The target is a fimbrial protein from Cronobacter sakazakii.

Target sequence: KLSFVNQGCRVTLSQESVSFTVDTSQLVSQGDNATAPQAISVFINGADKDGACADAVSNGHIAVKFMGQADNAEGTTLANQYASSGNAASGVGIGFFAEDDTPLAINNDLLKVSKITLSHLGKVSFGVQPVKLANQNVTAGGVSGAVTVQIERL

Starting minibinder sequence: GKANFKFRFSTIPLFLLVKDDDGNEHKLELRDSYIDKDDGIVYFIYEDENSGKLYLYYEKDGEEYLEEE

Modelled complex:
């Protein structure tokens, strides 16, 4: 019988959803660096009476990982989970990229959070860009899914 | 052709701060997560930093749950 009081080392994002349209002839290949990623910032906040969160961030012990259903090709991007199979794009996954445009494998790769001096306890940015899945034919259609930005203490 | 792209992010805090029936506060730390294939719910495992007790945090039908394992 526990009641929620507050949260510490909370993850917030500069935007909570992404919506856009891309031409399927202009996808980046799975494994390649991003070319036109949409940037999203991750912020670390929340109650920190004992300073444990701030300390973990400043010591480089806080990272985030992108958790979700992996694609059926190389398993590095988020799978397309669009409900209507007749209208779903195929051969496409959702890629996540570090600030230097290098790819981050879903469920595996960590993105380390940096300390900042104002407003937030920590920050890191990542990119989102659609990806052509290895060895698959691309078809037009809807692309959707959900991903958890999961905080981890290193 | 065109691919129409929509998706949402979910987040989870490292620490949950909770209060028991006696008014004592507890700090729980996220240790792991998993998805149950039968119900499709993502379960998050939190550990009480003092007692070592484990709790499952999850959301079902718009309600939050925190249950001792």
């Amino acid at each position: 019988k526990l009641s929620f009081v507050n949260q510490g080392c909370r993850v917030t994002l500069s935007q909570e959803s992404v919506s856009f349209t891309v031409d399927t002839s202009q996808l980046v290949s799975q494994g390649d660096n991003a070319t036109a990623p949409q940037a999203i910032s991750v912020f670390i906040n929340g109650a920190d009476k004992d300073g444990a969160c701030a300390d973990a961030v400043s010591n480089g012990h806080i990272a985030v990982k992108f958790m979700g259903q992996a694609d059926n090709a190389e398993g590095t991007t988020l799978a397309n989970q669009y409900a209507s199979s007749g209208n779903a794009a195929s051969g496409v996954g959702i890629g996540f990229f570090a600030e230097d445009d290098t790819p981050l494998a879903i469920n595996n790769d960590l993105l380390k959070v940096s300390k900042i001096t104002l407003s937030h306890l920590g920050k890191v940015s990542f990119g989102v860009q659609p990806v052509k899945l290895a060895n698959q034919n691309v078809t037009a259609g809807g692309v959707s899914g959900a991903v958890t930005v999961q905080i981890e203490r290193l | 052709g065109k691919a129409n792209f929509k998706f949402r992010f979910s987040t989870i805090p490292l620490f949950l701060l909770v209060k028991d029936d006696d008014g004592n506060e507890h700090k729980l730390e996220l240790r792991d997560s998993y998805i149950d294939k039968d119900d499709g719910i993502v379960y998050f495992i939190y550990e009480d930093e003092n007692s070592g007790k484990l709790y499952l945090y999850y959301e079902k039908d718009g309600e939050e749950y925190l249950e001792e394992e």

All structures and outcomes here come from a computational model and are plausible predictions that no experiment has checked.

## Variant 1

How does L14V+K19N+E25K compare with the starting binder?

Prediction: It ranks far worse, with no reliable binding arrangement. In the parent sequence, binder L14 and K19 lie in strand 2, which pairs through its backbone with the target. L14 nestles against target C9, I151 and R153, K19 rests on target V5, and binder E25 only grazes V5. Shortening L14 may loosen a hydrophobic anchor, but the three effects cannot be separated.

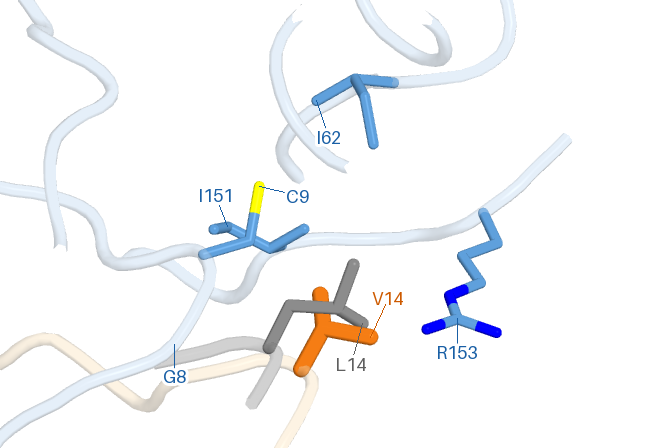
Binder L14V near target C9, I151 and R153, with the old side chain gray, the new one orange and target residues blue. The close-ups each come from a single predicted structure, whose polar contacts are dashed; the text counts only contacts that most of the models share.

## Variant 2

What does E29P do to binder strand 3?

Prediction: Predicted binding is much weaker, and the model cannot place the binder with confidence. Binder E29 forms a salt bridge with target R153. Proline removes the charge and lacks the backbone NH used in strand pairing, so it may also disrupt the binder's fold.

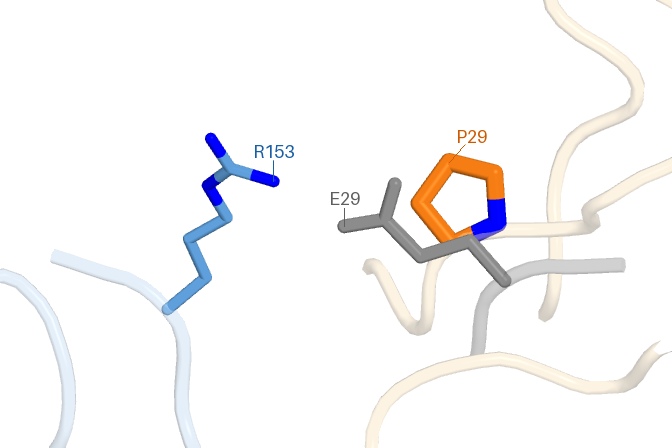
Binder E29P beside target R153.

## Variant 3

How does L17F+K37S+E64R fare?

Prediction: It is favored by the calculation and becomes the parent sequence. Binder F17 keeps leucine's backbone hydrogen bonds to target V5 and N6, and its larger ring also reaches target Q7. Binder R64 lies against target F4, which glutamate only brushed, while loop residue S37 makes marginal contact with target Q69. Broader coverage of the target's N-terminal strand could explain the gain, though no single replacement can claim it.

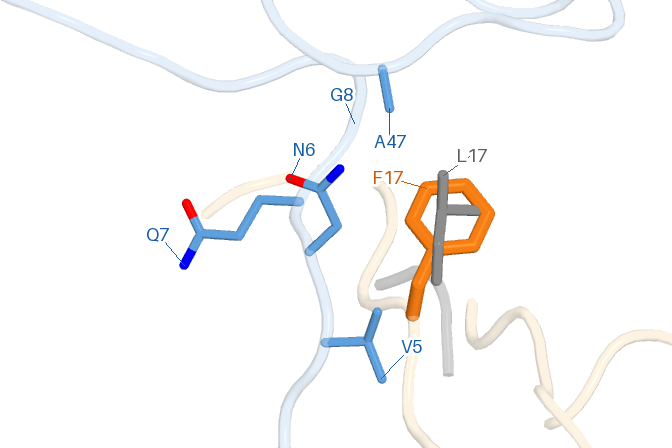
Binder L17F with target V5, N6 and Q7.

## Variant 4

What is expected of S10G+E29M+R64L?

Prediction: This is a poorer predicted binder than the parent sequence. Binder G10 keeps the backbone bonds to target V147 and V149 but loses serine's contact with target T148. Binder M29 touches target R153 without a salt bridge, and L64 scarcely reaches target F4. Any of these losses could contribute.

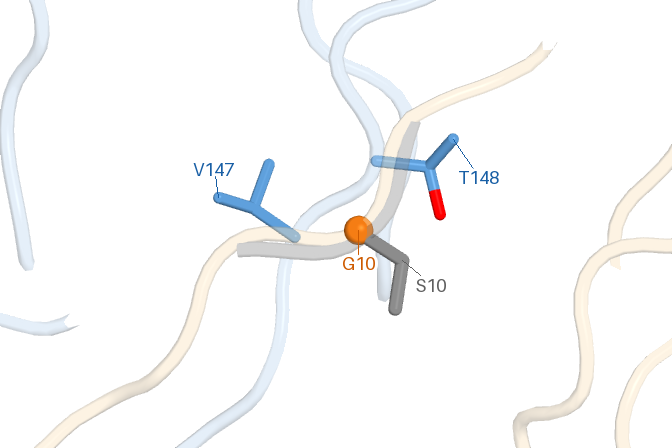
Binder S10G beside target V147 and T148.

## Variant 5

Where does K2N+K6N+L14I rank?

Prediction: It ranks far below the parent sequence. Binder N2 gives up lysine's salt bridge to target D23, although binder N6 adds hydrogen bonds to target S19 and G145. Binder I14 stays among leucine's neighbors but loses the backbone bond to target C9. The missing charge pair and disturbed strand pairing are both possible causes.

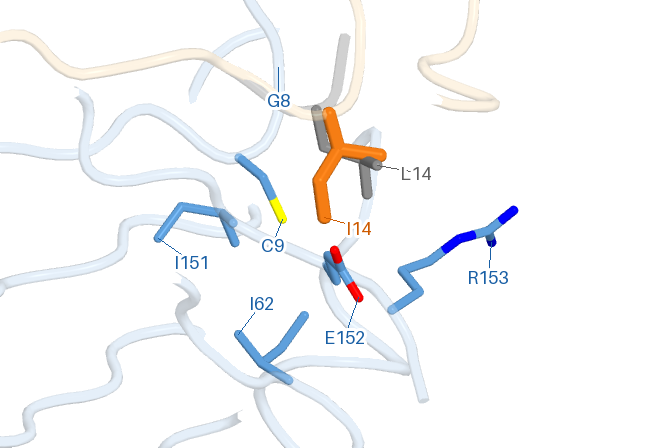
Binder L14I with target G8, C9, I151 and R153.

## Variant 6

How does the calculation treat F5L+F17Y+D21A?

Prediction: The ranking is essentially unchanged, and the parent sequence stays. In binder strand 1, L5 remains in the hydrophobic pocket of target F20, I94 and V143, trading target V22, V92 and P130 for V18. Binder Y17 reproduces phenylalanine's contacts, and A21 largely lets go of target K1. A smaller nonpolar side chain seems acceptable at position 5, at least in this combination.

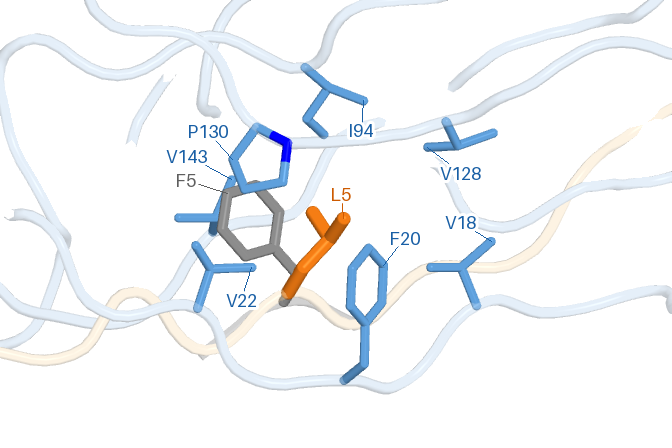
Binder F5L among target V18, F20, I94 and V143.

## Variant 7

What follows from S33F in binder strand 3?

Prediction: Predicted binding is about the same, so the replacement is not kept. Serine's hydrogen bond to target Q150 gives way to ring contacts with target M67 and Q150, while binder L30 and I35 lose contacts. The gains and losses may cancel.

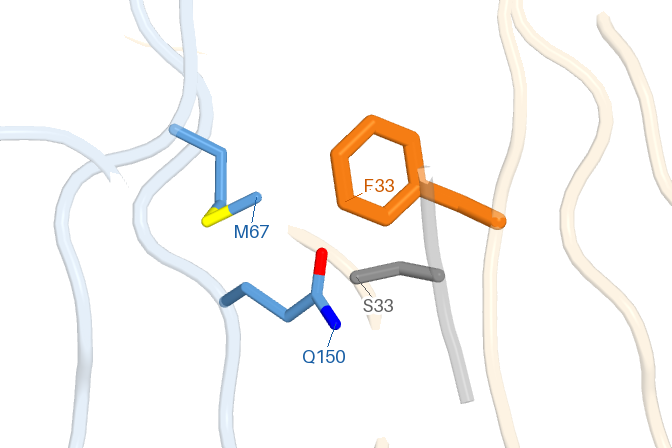
Binder S33F with target M67 and Q150.

## Variant 8

How does L14V+L30W+I35H compare with the parent sequence?

Prediction: It is strongly disfavored by the calculation, which finds no dependable arrangement for the complex. In the parent, binder L14 and L30 both touch target I151, and binder I35 meets target G68. Shrinking one leucine, enlarging the other and introducing a polar histidine could each spoil the fit. L14V recurs from variant 1, making it a suspect without isolating it.

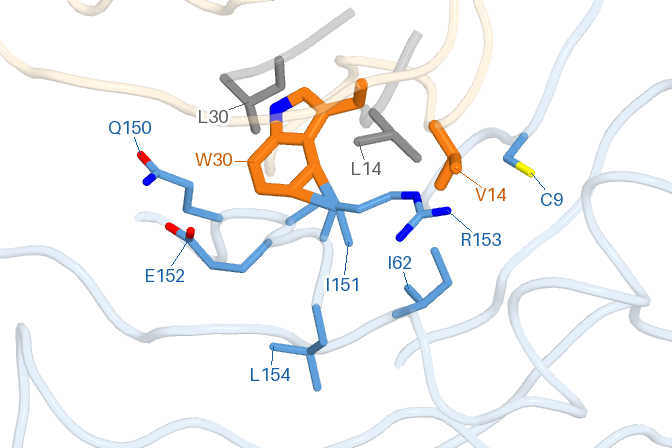
Binder L14V and L30W near target C9, Q150, I151 and R153.

## Variant 9

What is the effect of L66W in binder strand 6?

Prediction: Predicted binding is weaker. Binder L66 contacts both target L2 and F4, whereas tryptophan keeps only L2. The broad, rigid ring apparently fits this hydrophobic patch less well, despite small contact gains elsewhere.

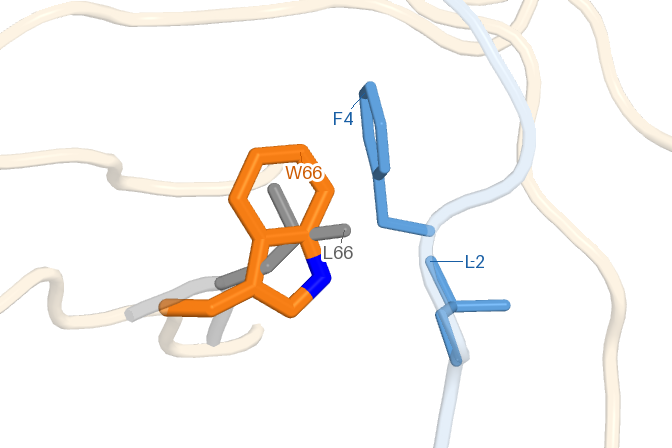
Binder L66W beside target L2 and F4.

## Variant 10

How does F9L+E29Y+R64E fare?

Prediction: It ranks worse than the parent sequence. Binder F9 fills a hydrophobic pocket, where leucine retains target L13, I40, F126 and V147 but misses V18 and F96. Binder Y29 cannot form the salt bridge to target R153, while E64 still contacts target F4. An underfilled pocket and the lost charge pair are likely contributors.

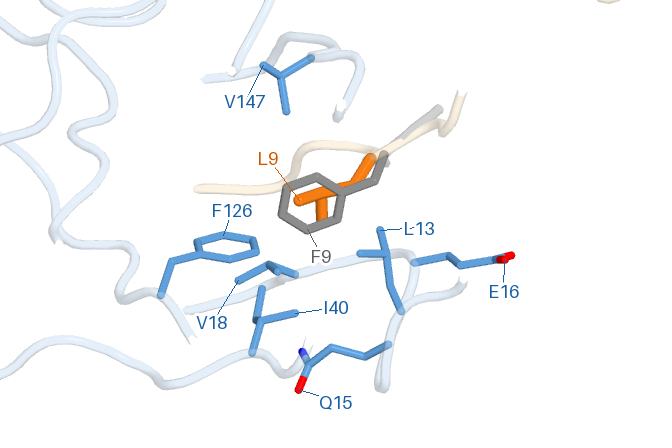
Binder F9L among target L13, V18, I40, F126 and V147.

## Variant 11

What does I12A do in the loop between binder strands 1 and 2?

Prediction: It yields a better predicted binder and is carried into the parent sequence. Isoleucine leans on target T148 and Q150, while alanine only skims target V11 and I151. Elsewhere, binder E25 gains a salt bridge to target K49, and binder P13 and L16 reach target R10 and Q7 respectively, though other contacts disappear. The contacts offer no clear explanation, but a smaller residue may let the loop settle more comfortably.

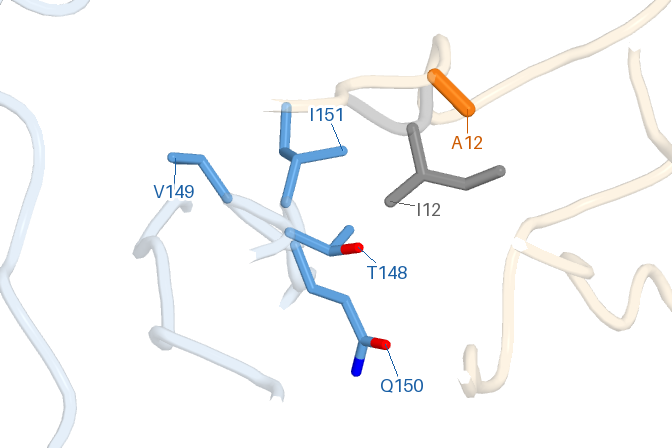
Binder I12A near target T148, Q150 and I151.

## Variant 12

What is expected of N4Y+K6R+L14F?

Prediction: Predicted binding is much weaker. Binder Y4 touches target T21 but loses asparagine's hydrogen bond to it. Binder R6 adds contact with target S19, and F14 extends to target E152 and R153. All three keep their backbone bonds, so the contacts do not explain the size of the drop. Crowding at position 14 is one possibility.

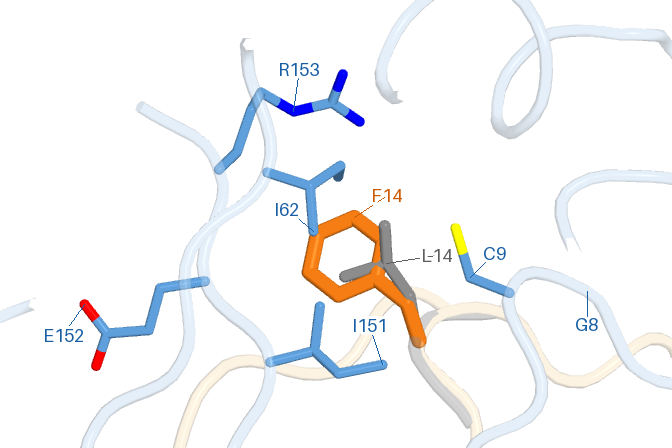
Binder L14F with target C9, I151, E152 and R153.

## Variant 13

Where does G1N+F5Y+P13H rank?

Prediction: It ranks far worse than the parent sequence. Binder Y5 loses phenylalanine's contacts with target V92 and I94, perhaps because its hydroxyl is ill suited to the nonpolar pocket. Binder N1 adds contact with target A140, and H13 hydrogen bonds to target Q7 and V11 but sacrifices proline's rigidity. Binder K2 also loses its salt bridge to target D23, and L14 its backbone bond to target G8, so the cause may be shared.

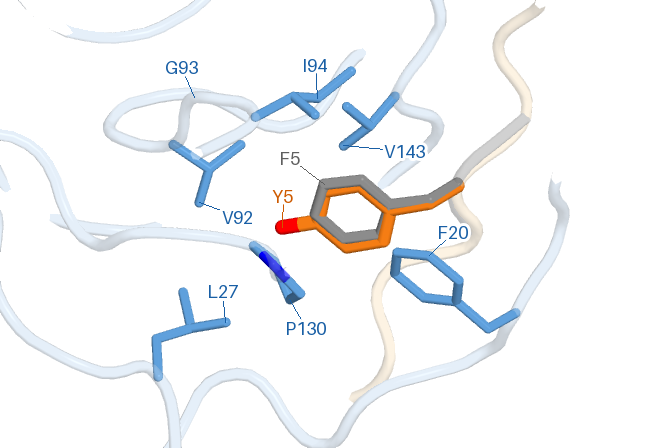
Binder F5Y among target F20, V92, I94 and P130.

## Variant 14

What follows from V42I in binder strand 4?

Prediction: The calculation shows no real preference, and V42 stays. Both side chains make only glancing contact with target T148, so the extra carbon probably has little to engage.

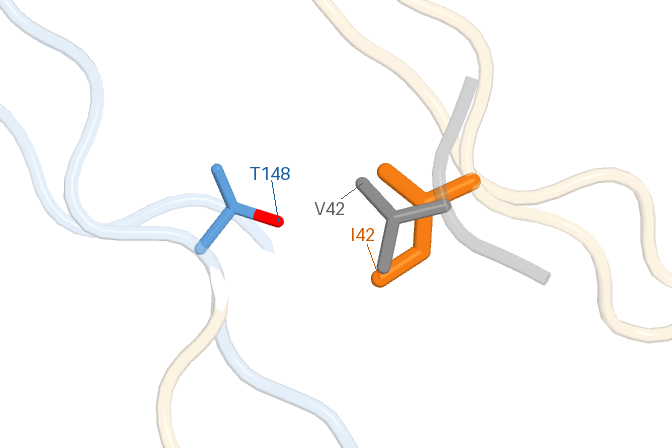
Binder V42I near target T148.

## Variant 15

How does K19H in binder strand 2 fare?

Prediction: It ranks level with the parent sequence, which keeps K19. Histidine preserves the backbone bond to target S3 and the contact with target V5, suggesting that lysine's charge matters little here.

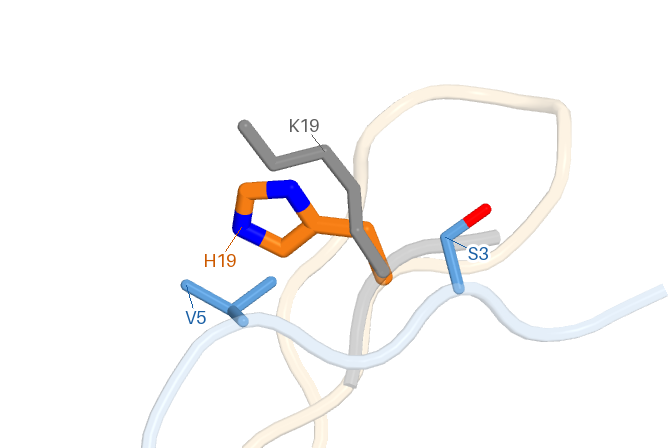
Binder K19H with target S3 and V5.

## Variant 16

What does S10E do in binder strand 1?

Prediction: Predicted binding hardly changes, and S10 is retained. Glutamate keeps the backbone bonds to target V147 and V149 and adds contact with target T148, while binder T11 loses target L13. This position seems to contribute mainly through its backbone.

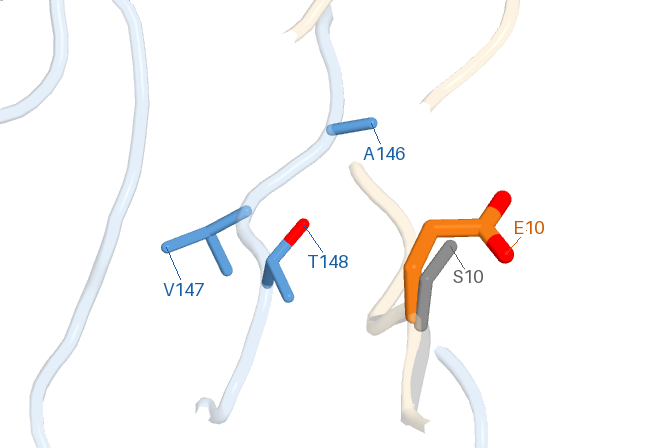
Binder S10E beside target V147 and T148.

## What the predictions favor

The best design overall is variant 11, which carries I12A+L17F+K37S+E64R and is a far better predicted binder than the starting sequence.

Final binder sequence: GKANFKFRFSTAPLFLFVKDDDGNEHKLELRDSYIDSDDGIVYFIYEDENSGKLYLYYEKDGERYLEEE

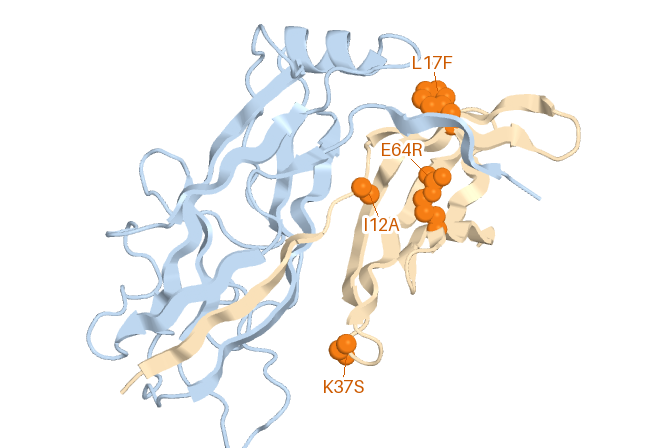
The final complex, with the target pale blue, the binder pale orange and side chains that differ from the start as orange spheres.

The predictions favor a binder that pairs its strands with the target's. Binder strand 1 runs between target residues 16–22 and 141–149, with F5, F7 and F9 pointing into hydrophobic pockets. Position 5 appears to accept phenylalanine or leucine, whereas variants with tyrosine there or leucine at position 9 rank worse. Position 7 is untested.

Binder strand 2 pairs with target residues 3–9. Leucine is the safest choice at binder position 14, since every variant with valine, isoleucine or phenylalanine there ranks far worse, though always alongside other replacements. Alanine is favored over isoleucine at position 12, and an aromatic ring fits at position 17. Target L2 and F4 are covered by binder V18, Y55, Y57, R64 and L66, with leucine preferred to tryptophan at position 66.

At the rim, the best design pairs binder K2, E25, K27 and E29 with target D23, K49, D50 and R153, respectively. Every variant that replaces E29 ranks worse, and proline there is especially to be avoided. Binder positions 10, 19, 33 and 42 tolerate the single replacements tried but show no predicted gain from them.